# Substitutions in a minibinder against a cupin domain protein

The target was a cupin type-2 domain-containing protein from Alphaproteobacteria, possibly a single domain of it. The binder was a helical miniprotein of 66 residues.

Target sequence: MAEKPTEATGLFDTYFQLRADGAAIPMAVTPSFWAELGTEALPFAGWLVSSFDMQPGTTHWECHPKGDELVVVLSGGIEVEFEGRTLSVAAGQTGFIPRGLWHRIVTREPSRTLFLTAGEGTEHRG

Starting binder sequence: MTLSEFEKALKEAYKEYSLKEKQKQYAAFAEDNELTKEEWRQLEGLIKFTNDPEAIIEYARKVASR

Predicted starting complex, target first:
């Protein structure tokens, strides 16, 4: 695991995992990050702090059965579509995505987001 | 991995509705073709947030031909 940083880190260069004991552990963002996350190559527990520049588009439907998720919109705006309702999240706001709820994200303008996602086991459907 | 191999693998991952397989294939393509950070972050974004295999393949062709 990487050493605790002593300088500011780039939002898209370093993600963090937040462990139950209060540790914030930096992780380098590489092309294999998502494939390795939660394996022996990149052990994970707790909450993941990740961030994205998002272009207009719509994600797959996702579900986080074991943990809640927060999406913070730093610029632009998104909609979090649930199976029975839609949540609009503007710049400066946080959207709450409860565990166990199927959702997808609709981005209608370029947006910058920060996600805090608890646990592993994210499920996807088409 | 080559562009042709990536296209084939990506189409199979879409038939299986497997984000995990898309992520594995994207990672292999990005590493084997030495994509720049800007390039592989763009490709990752298309895979995760657009759900548009034609857009993904089009971008992969663009970066493979540079």
């Amino acid at each position: 695991m990487a050493e605790k940083p002593t300088e500011a880190t780039g939002l898209f260069d370093t993600y963090f995992q937040l462990r139950a004991d209060g540790a914030a552990i930096p992780m380098a963002v590489t092309p294999s990050f998502w494939a390795e996350l939660g394996t022996e190559a990149l052990p994970f527990a707790g909450w993941l702090v990740s961030s994205f520049d998002m272009q207009p588009g719509t994600t797959h439907w996702e579900c986080h059965p074991k943990g809640d998720e927060l999406v913070v919109v730093l610029s632009g705006g998104i909609e979090v579509e649930f199976e029975g309702r839609t949540l609009s999240v503007a710049a400066g706001q946080t959207g709450f995505i409860p565990r166990g709820l199927w959702h997808r994200i609709v981005t209608r303008e370029p947006s910058r987001t920060l996600f805090l996602t608890a646990g592993e086991g994210t499920e996807h459907r088409g | 991995m080559t562009l042709s191999e990536f296209e084939k693998a990506l189409k199979e991952a879409y038939k299986e509705y497997s984000l995990k397989e898309k992520q594995k294939q994207y990672a292999a393509f990005a590493e084997d073709n030495e994509l720049t950070k800007e390039e592989w972050r763009q490709l990752e974004g298309l895979i995760k947030f657009t759900n548009d295999p034609e857009a993904i393949i089009e971008y992969a062709r663009k970066v493979a031909s540079r």

The site on the target included a loop and helix running from V29 to L37, the strand residues F52, M54 and F115, and a loop from Q55 to H60. F12, D13, Y15 and the tail from H124 to G126 also contributed. All structures and effects on binding described here were computed, not measured.

## Variant 1: K37F and N51L

In the starting design, binder K37 formed a salt bridge with target D13, and binder N51 hydrogen-bonded to target H60. Substituting K37F and N51L was predicted to diminish binding, so the start remained the running best. The variant could not be placed reliably on the target, though neither hydrophobic side chain could have supplied the original polar interaction.

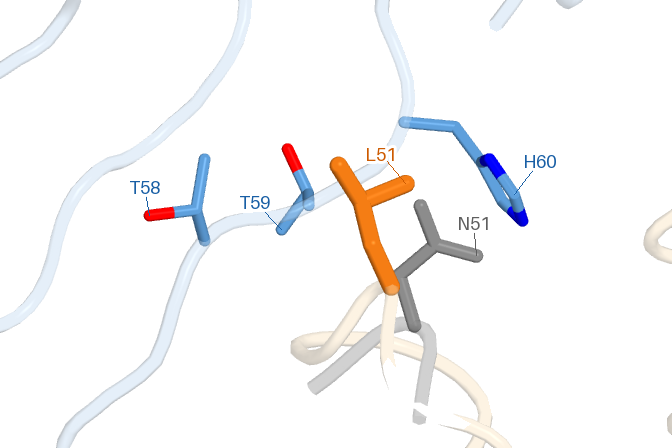
N51L is shown with target T58, T59 and H60, with the old side chain in gray, the new one in orange and target residues in blue. Each close-up shows one of several predicted models, with close polar atoms joined by dashes; the discussion ignores those that don't recur across predictions.

## Variant 2: L19I, A27V, K37P and F49R

Binder L19 had rested on target H124, A27 on target P31 and S32, K37 on target D13, and F49 on target F52, M54 and T59. The combination of L19I, A27V, K37P and F49R was predicted to diminish binding and was dropped. No dependable complex emerged. A proline in helix 3 and a charge facing a hydrophobic patch were both plausible liabilities.

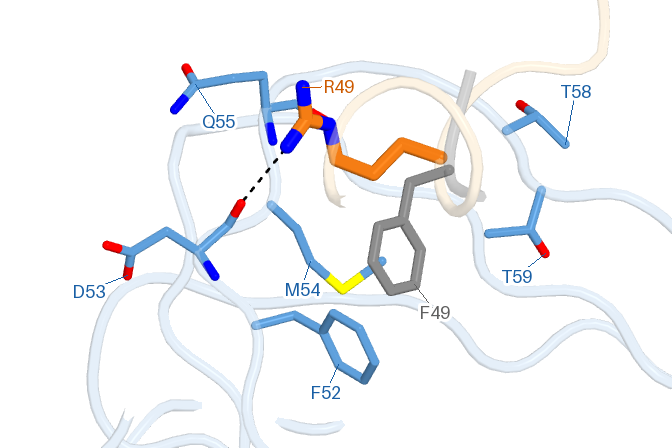
F49R is shown with target F52, M54, T59 and nearby residues.

## Variant 3: E44M and N51E

E44M and N51E replaced binder side chains that had hydrogen-bonded to target W34 and H60, respectively. Predicted binding stayed about the same, and the start was retained. The binding geometry was too uncertain to explain why.

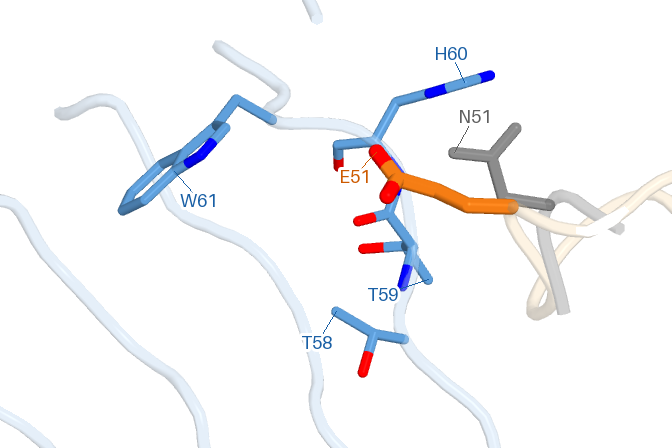
N51E appears beside target T58, T59, H60 and W61.

## Variant 4: E31D and E44R

Binder E31 had only grazed target S32, while E44 hydrogen-bonded to target W34. Together, E31D and E44R were predicted to diminish binding and were discarded. The new contacts could not be established, but arginine cannot accept a hydrogen bond from tryptophan as glutamate can, which may have mattered.

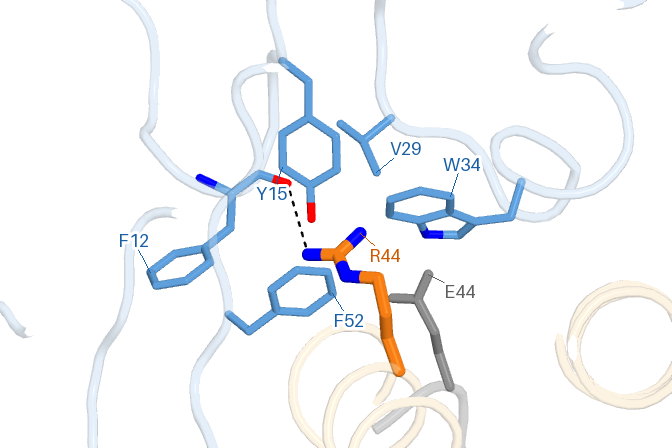
E44R is shown among target F12, Y15, V29, W34 and F52.

## Variant 5: T50N and N51D

T50N and N51D altered a binder loop where T50 brushed target P56 and T58 and N51 bonded to target H60. The pair left predicted binding essentially unchanged and was not kept. Binder N50 stayed peripheral, while D51 exchanged the H60 hydrogen bond for one between its backbone and that of target T58, perhaps an even trade.

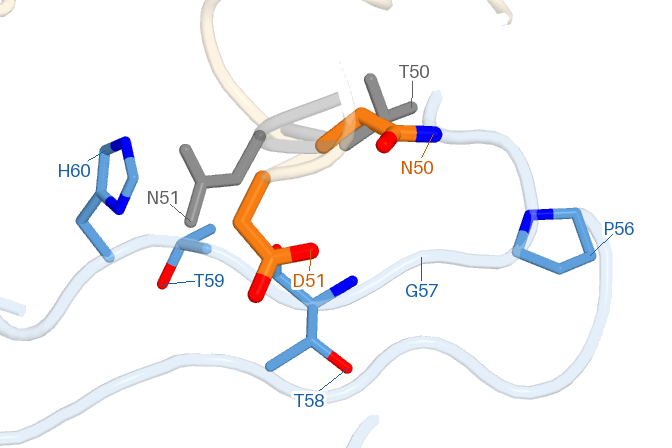
N51D and T50N are shown along target residues P56 to H60.

## Variant 6: K15A, E44Q and N51D

Binder K15 had no steady partner, whereas E44 and N51 bonded to target W34 and H60. With K15A, E44Q and N51D, predicted binding held level, and the start remained the running best. Binder Q44 lay against target W34 and bonded to the backbone of target T30, and D51 kept the H60 bond. Binder R41 lost its hydrogen bonds to target Y15 and S51, possibly offsetting any gain.

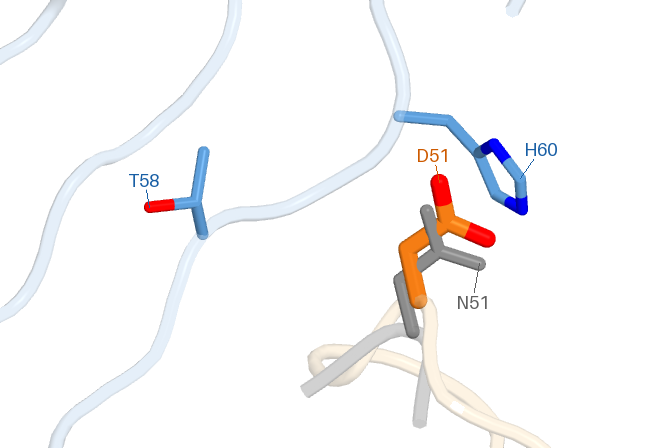
N51D appears with target T58 and H60.

## Variant 7: K22Q, Y26N and F49Q

Binder K22 had bonded to target H60, Y26 had covered target P31, and F49 had sat against target F52, M54 and T59. The set K22Q, Y26N and F49Q was predicted to diminish binding and was rejected. Its placement was unreliable, but exchanging aromatic rings for amides probably removed useful nonpolar surface.

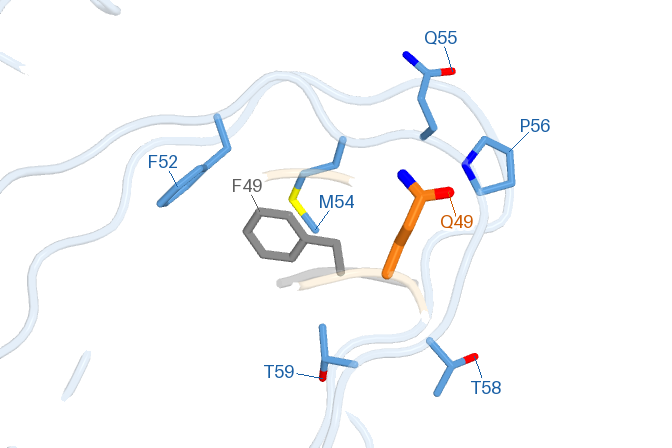
F49Q, laid onto the earlier design's pose, is shown with target F52, M54, T59 and nearby residues.

## Variant 8: Q23A and I56T

Binder Q23, in helix 2, had leaned on target W34, while I56, in helix 4, made no lasting target contact. Q23A with I56T was predicted to boost binding, and this variant became the running best. Binder A23 met both W34 and A35 of the target, and binder E44 gained packing against W34. A smaller side chain may have let the helices fit more closely, although the substitutions were not tested apart.

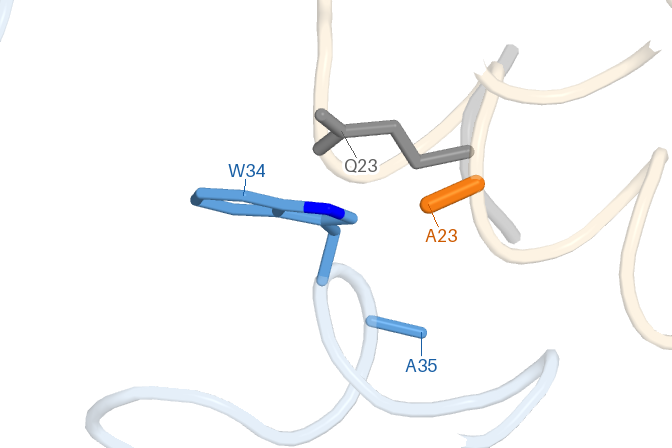
Q23A is shown against target W34 and A35.

## Variant 9: Q42R and F49K

In helix 3 of the running best, Q42 skimmed target Q55, and F49 nestled among target F52, M54, T59 and F115. Introducing Q42R and F49K was predicted to diminish binding, so neither was kept. Binder R42 found no steady partner. K49 still reached the hydrophobic residues but lost target T59, and a flexible, charged chain probably suited this patch less well than a ring.

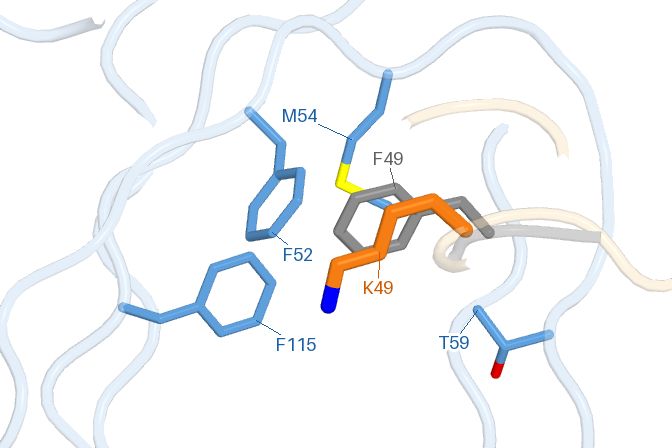
F49K is shown among target F52, M54, T59 and F115.

## Variant 10: L19V and T50I

L19V and T50I changed binder residues in light contact with the target, L19 near W34 and H124, and T50 near T58 to H60. The pair was predicted to diminish binding and was set aside. Binder V19 packed against target H124 and I50 against target G57, contacts that did not explain the decline.

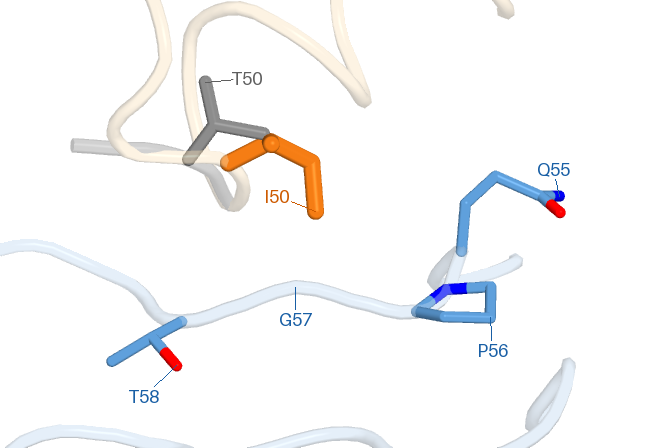
T50I appears beside target Q55, P56, G57 and T58.

## Variant 11: E44Q

Binder E44 had both touched and hydrogen-bonded to target W34. On its own, E44Q was predicted to boost binding, and it entered the running best. Q44 kept the packing without the hydrogen bond, and binder R41 gained a salt bridge to target D13. A neutral amide may have been easier to bury beside tryptophan. The same substitution had brought no net gain in variant 6, so its benefit seemed to depend on context.

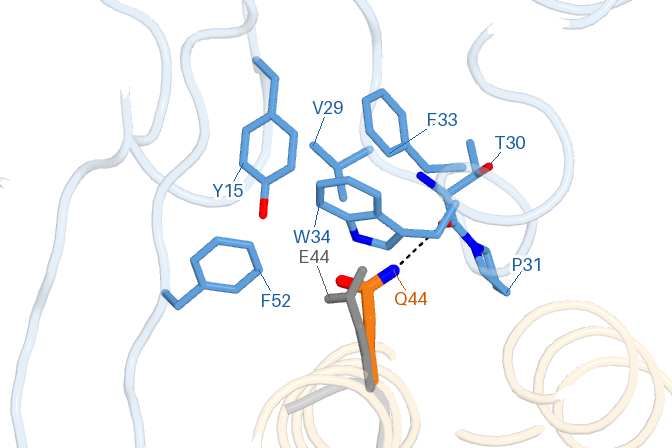
E44Q is shown with target W34 and surrounding residues, including Y15, P31 and F52.

## Variant 12: Y17L, Q44W and F49I

Binder Y17 had spanned target H60 and H124 to G126, Q44 had met target W34, and F49 had filled the patch around target F52. Combining Y17L, Q44W and F49I was predicted to diminish binding, and the running best stood. Binder L17 held only target H60 and R125, W44 stayed on target W34, and I49 touched only target Q55. Vacating the hydrophobic patch was a likely cost, though not an isolated one.

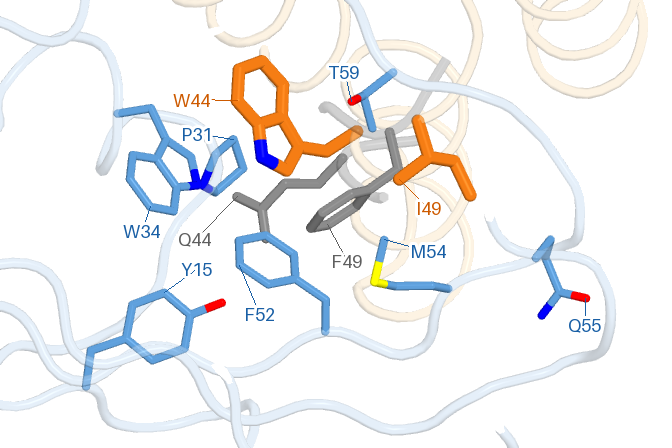
F49I and Q44W are shown with target residues including W34, F52, M54 and Q55.

## Variant 13: N51S

Binder N51 lay along target T58 to H60, with a backbone hydrogen bond to T58. N51S made little difference to predicted binding and was not adopted. Serine preserved that bond and added a side-chain bond to the same target backbone, suggesting that another small polar residue could serve equally well.

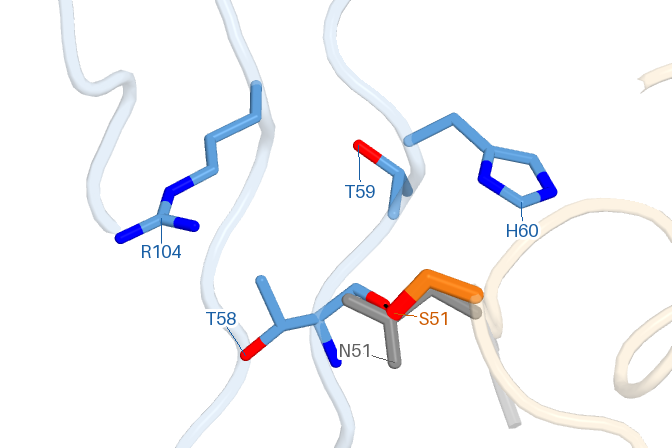
N51S appears with target T58, T59, H60 and R104.

## Variant 14: K20Y and K24Y

In binder helix 2, K20 had rested on target A35 and hydrogen-bonded to the backbone of target L37, while K24 scarcely reached A35. K20Y with K24Y was predicted to diminish binding sharply, and both were discarded. Binder Y20 kept the packing but lost the bond, and binder K22 lost its bond to target H60. A rigid tyrosine probably could not reach the backbone carbonyl as lysine had.

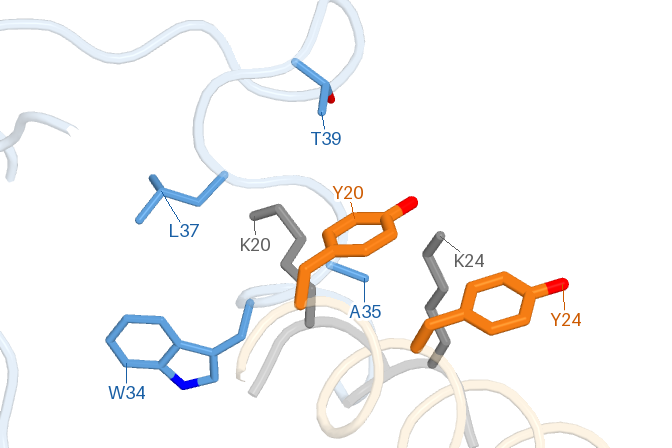
K20Y and K24Y are shown near target W34, A35, L37 and T39.

## Variant 15: Y17N

Y17N replaced the binder loop ring that had lain across target H60 and H124 to G126. This substitution was predicted to diminish binding and was not carried forward. N17 touched only target H124, bonding to its backbone. Hydrogen bonds from binder K22 to target H60 and from binder N51 to target T58 also disappeared. Losing the bridge between the target's loop and tail may have outweighed the new interactions.

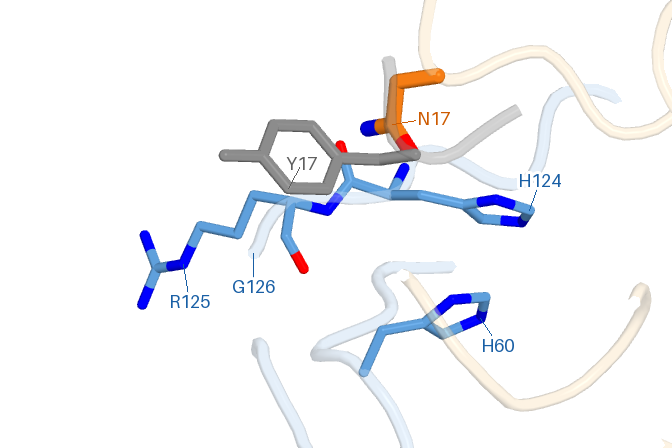
Y17N is shown with target H60, H124, R125 and G126.

## Variant 16: Y17A and K48L

Binder Y17 had bridged target H60 and the tail, and K48, in helix 3, had lain against target W34 and F52. Y17A and K48L together were predicted to boost binding, giving a new running best. A17 still reached target H60, H124 and R125, so the bridge did not require a ring. L48 kept both aromatic partners, and binder Q44 gained a hydrogen bond to target W34. Leucine plausibly suited those rings better than lysine, but the credit could not be divided.

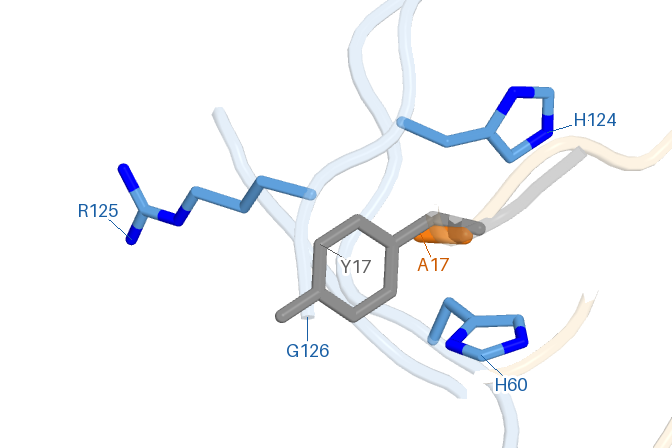
Y17A is shown with target H60, H124, R125 and G126.

## Variant 17: L10Y, Y14N and T50N

In binder helix 1, L10 had no regular target contact and Y14 only brushed target H60, while loop residue T50 grazed target T58 to H60. The set L10Y, Y14N and T50N was predicted to boost binding and was carried forward. Binder N14 hydrogen-bonded to target H60, Y10 remained without a partner, and N50 stayed marginal. Binder N51 gained a bond to the backbone of target T58, so better polar pairing with this loop may have helped.

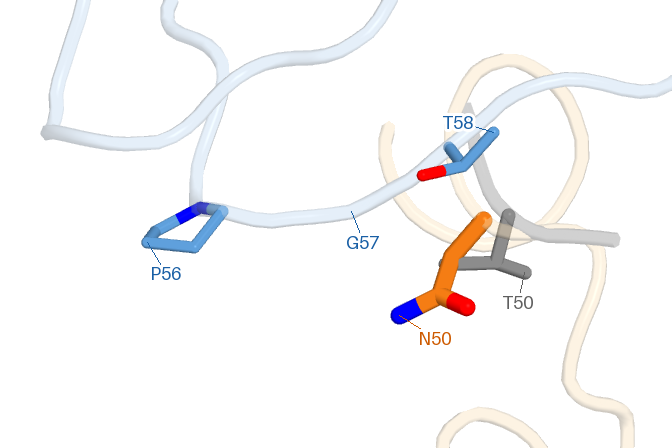
T50N appears beside target P56, G57 and T58.

## Variant 18: A17F, L19N, K20I and N50E

Binder A17 had touched target H60, H124 and R125, and L19 target H124. Binder K20 had bonded to the target backbone at W34, A35 and L37, and N50 had skirted target P56 to T58. A17F, L19N, K20I and N50E were predicted to diminish binding greatly and were rejected. F17 and N19 bonded to target H124 and E50 met target Q55, but I20 lost steady contact altogether. Binder F49 and N51 also lost bonds to target T58. As in variant 14, removing the lysine was a likely cause, though not tested alone.

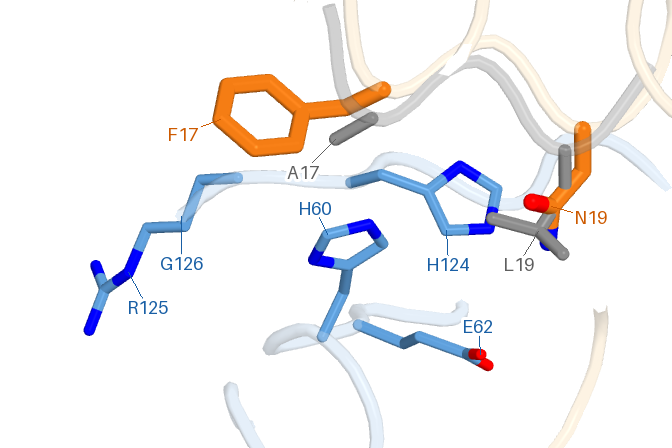
A17F and L19N are shown with target H60, E62 and H124 to G126.

## Variant 19: S18N, L19M, Q25I and E31I

Binder L19 had rested on target H124, while S18, Q25 and E31, in or just before helix 2, lacked steady partners. Substituting S18N, L19M, Q25I and E31I was predicted to boost binding, and the variant became the running best. M19 reached target H60 as well as H124, I31 lightly touched target S32, and N18 and I25 made no lasting contact. Methionine's longer reach may have helped, as may changes within the binder itself.

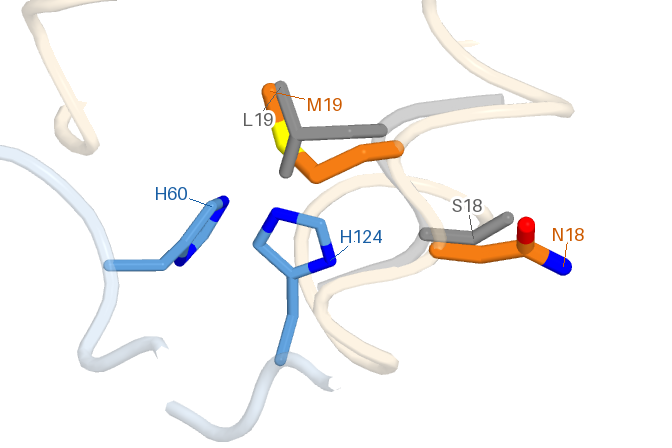
L19M and S18N are shown with target H60 and H124.

## The resulting design

Variant 19 was the best overall, with a confidently modelled interface and far better predicted binding than the start. It carried L10Y, Y14N, Y17A, S18N, L19M, Q23A, Q25I, E31I, E44Q, K48L, T50N and I56T.

Final binder sequence: MTLSEFEKAYKEANKEANMKEKAKIYAAFAIDNELTKEEWRQLQGLILFNNDPEATIEYARKVASR

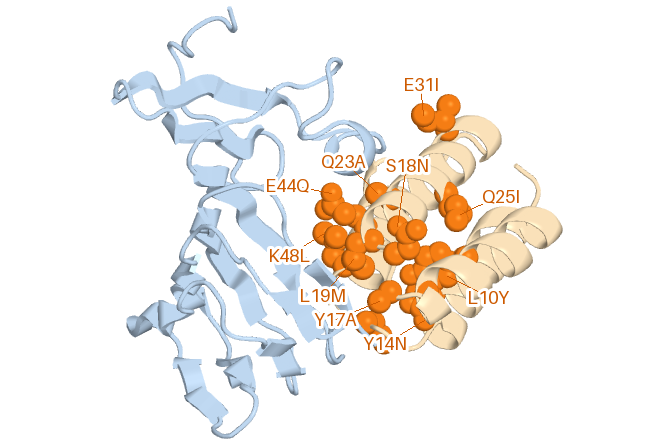
The final complex is shown with the target in pale blue, the binder in pale orange and side chains that differ from the start as orange spheres.

## What the target wanted from a binder

The predictions favored an uncharged core: phenylalanine at binder position 49 against target F52, M54 and F115, with leucine at 48, glutamine at 44 and alanine at 23 around target W34. Binder Y26, A30 and W40 covered target P31, and binder K37 and R41 paired with target D13, although positions 30, 40 and 41 were never varied.

Around that core, the predictions favored lysine at binder position 20, bonding to the target backbone at W34 and L37. Alanine at 17 and methionine at 19 linked target H60 to the tail, while binder N14 and K22 hydrogen-bonded to H60. Asparagine or serine suited binder position 51, alongside the backbone of target T58.

The clearest changes to avoid were replacements of binder K20 or F49, which always came with weaker predicted binding, though always alongside other substitutions. Asparagine at binder position 17 was disfavored on its own. More tentatively, the predictions also argued against arginine or tryptophan at 44 and against giving up the positive charge at 37.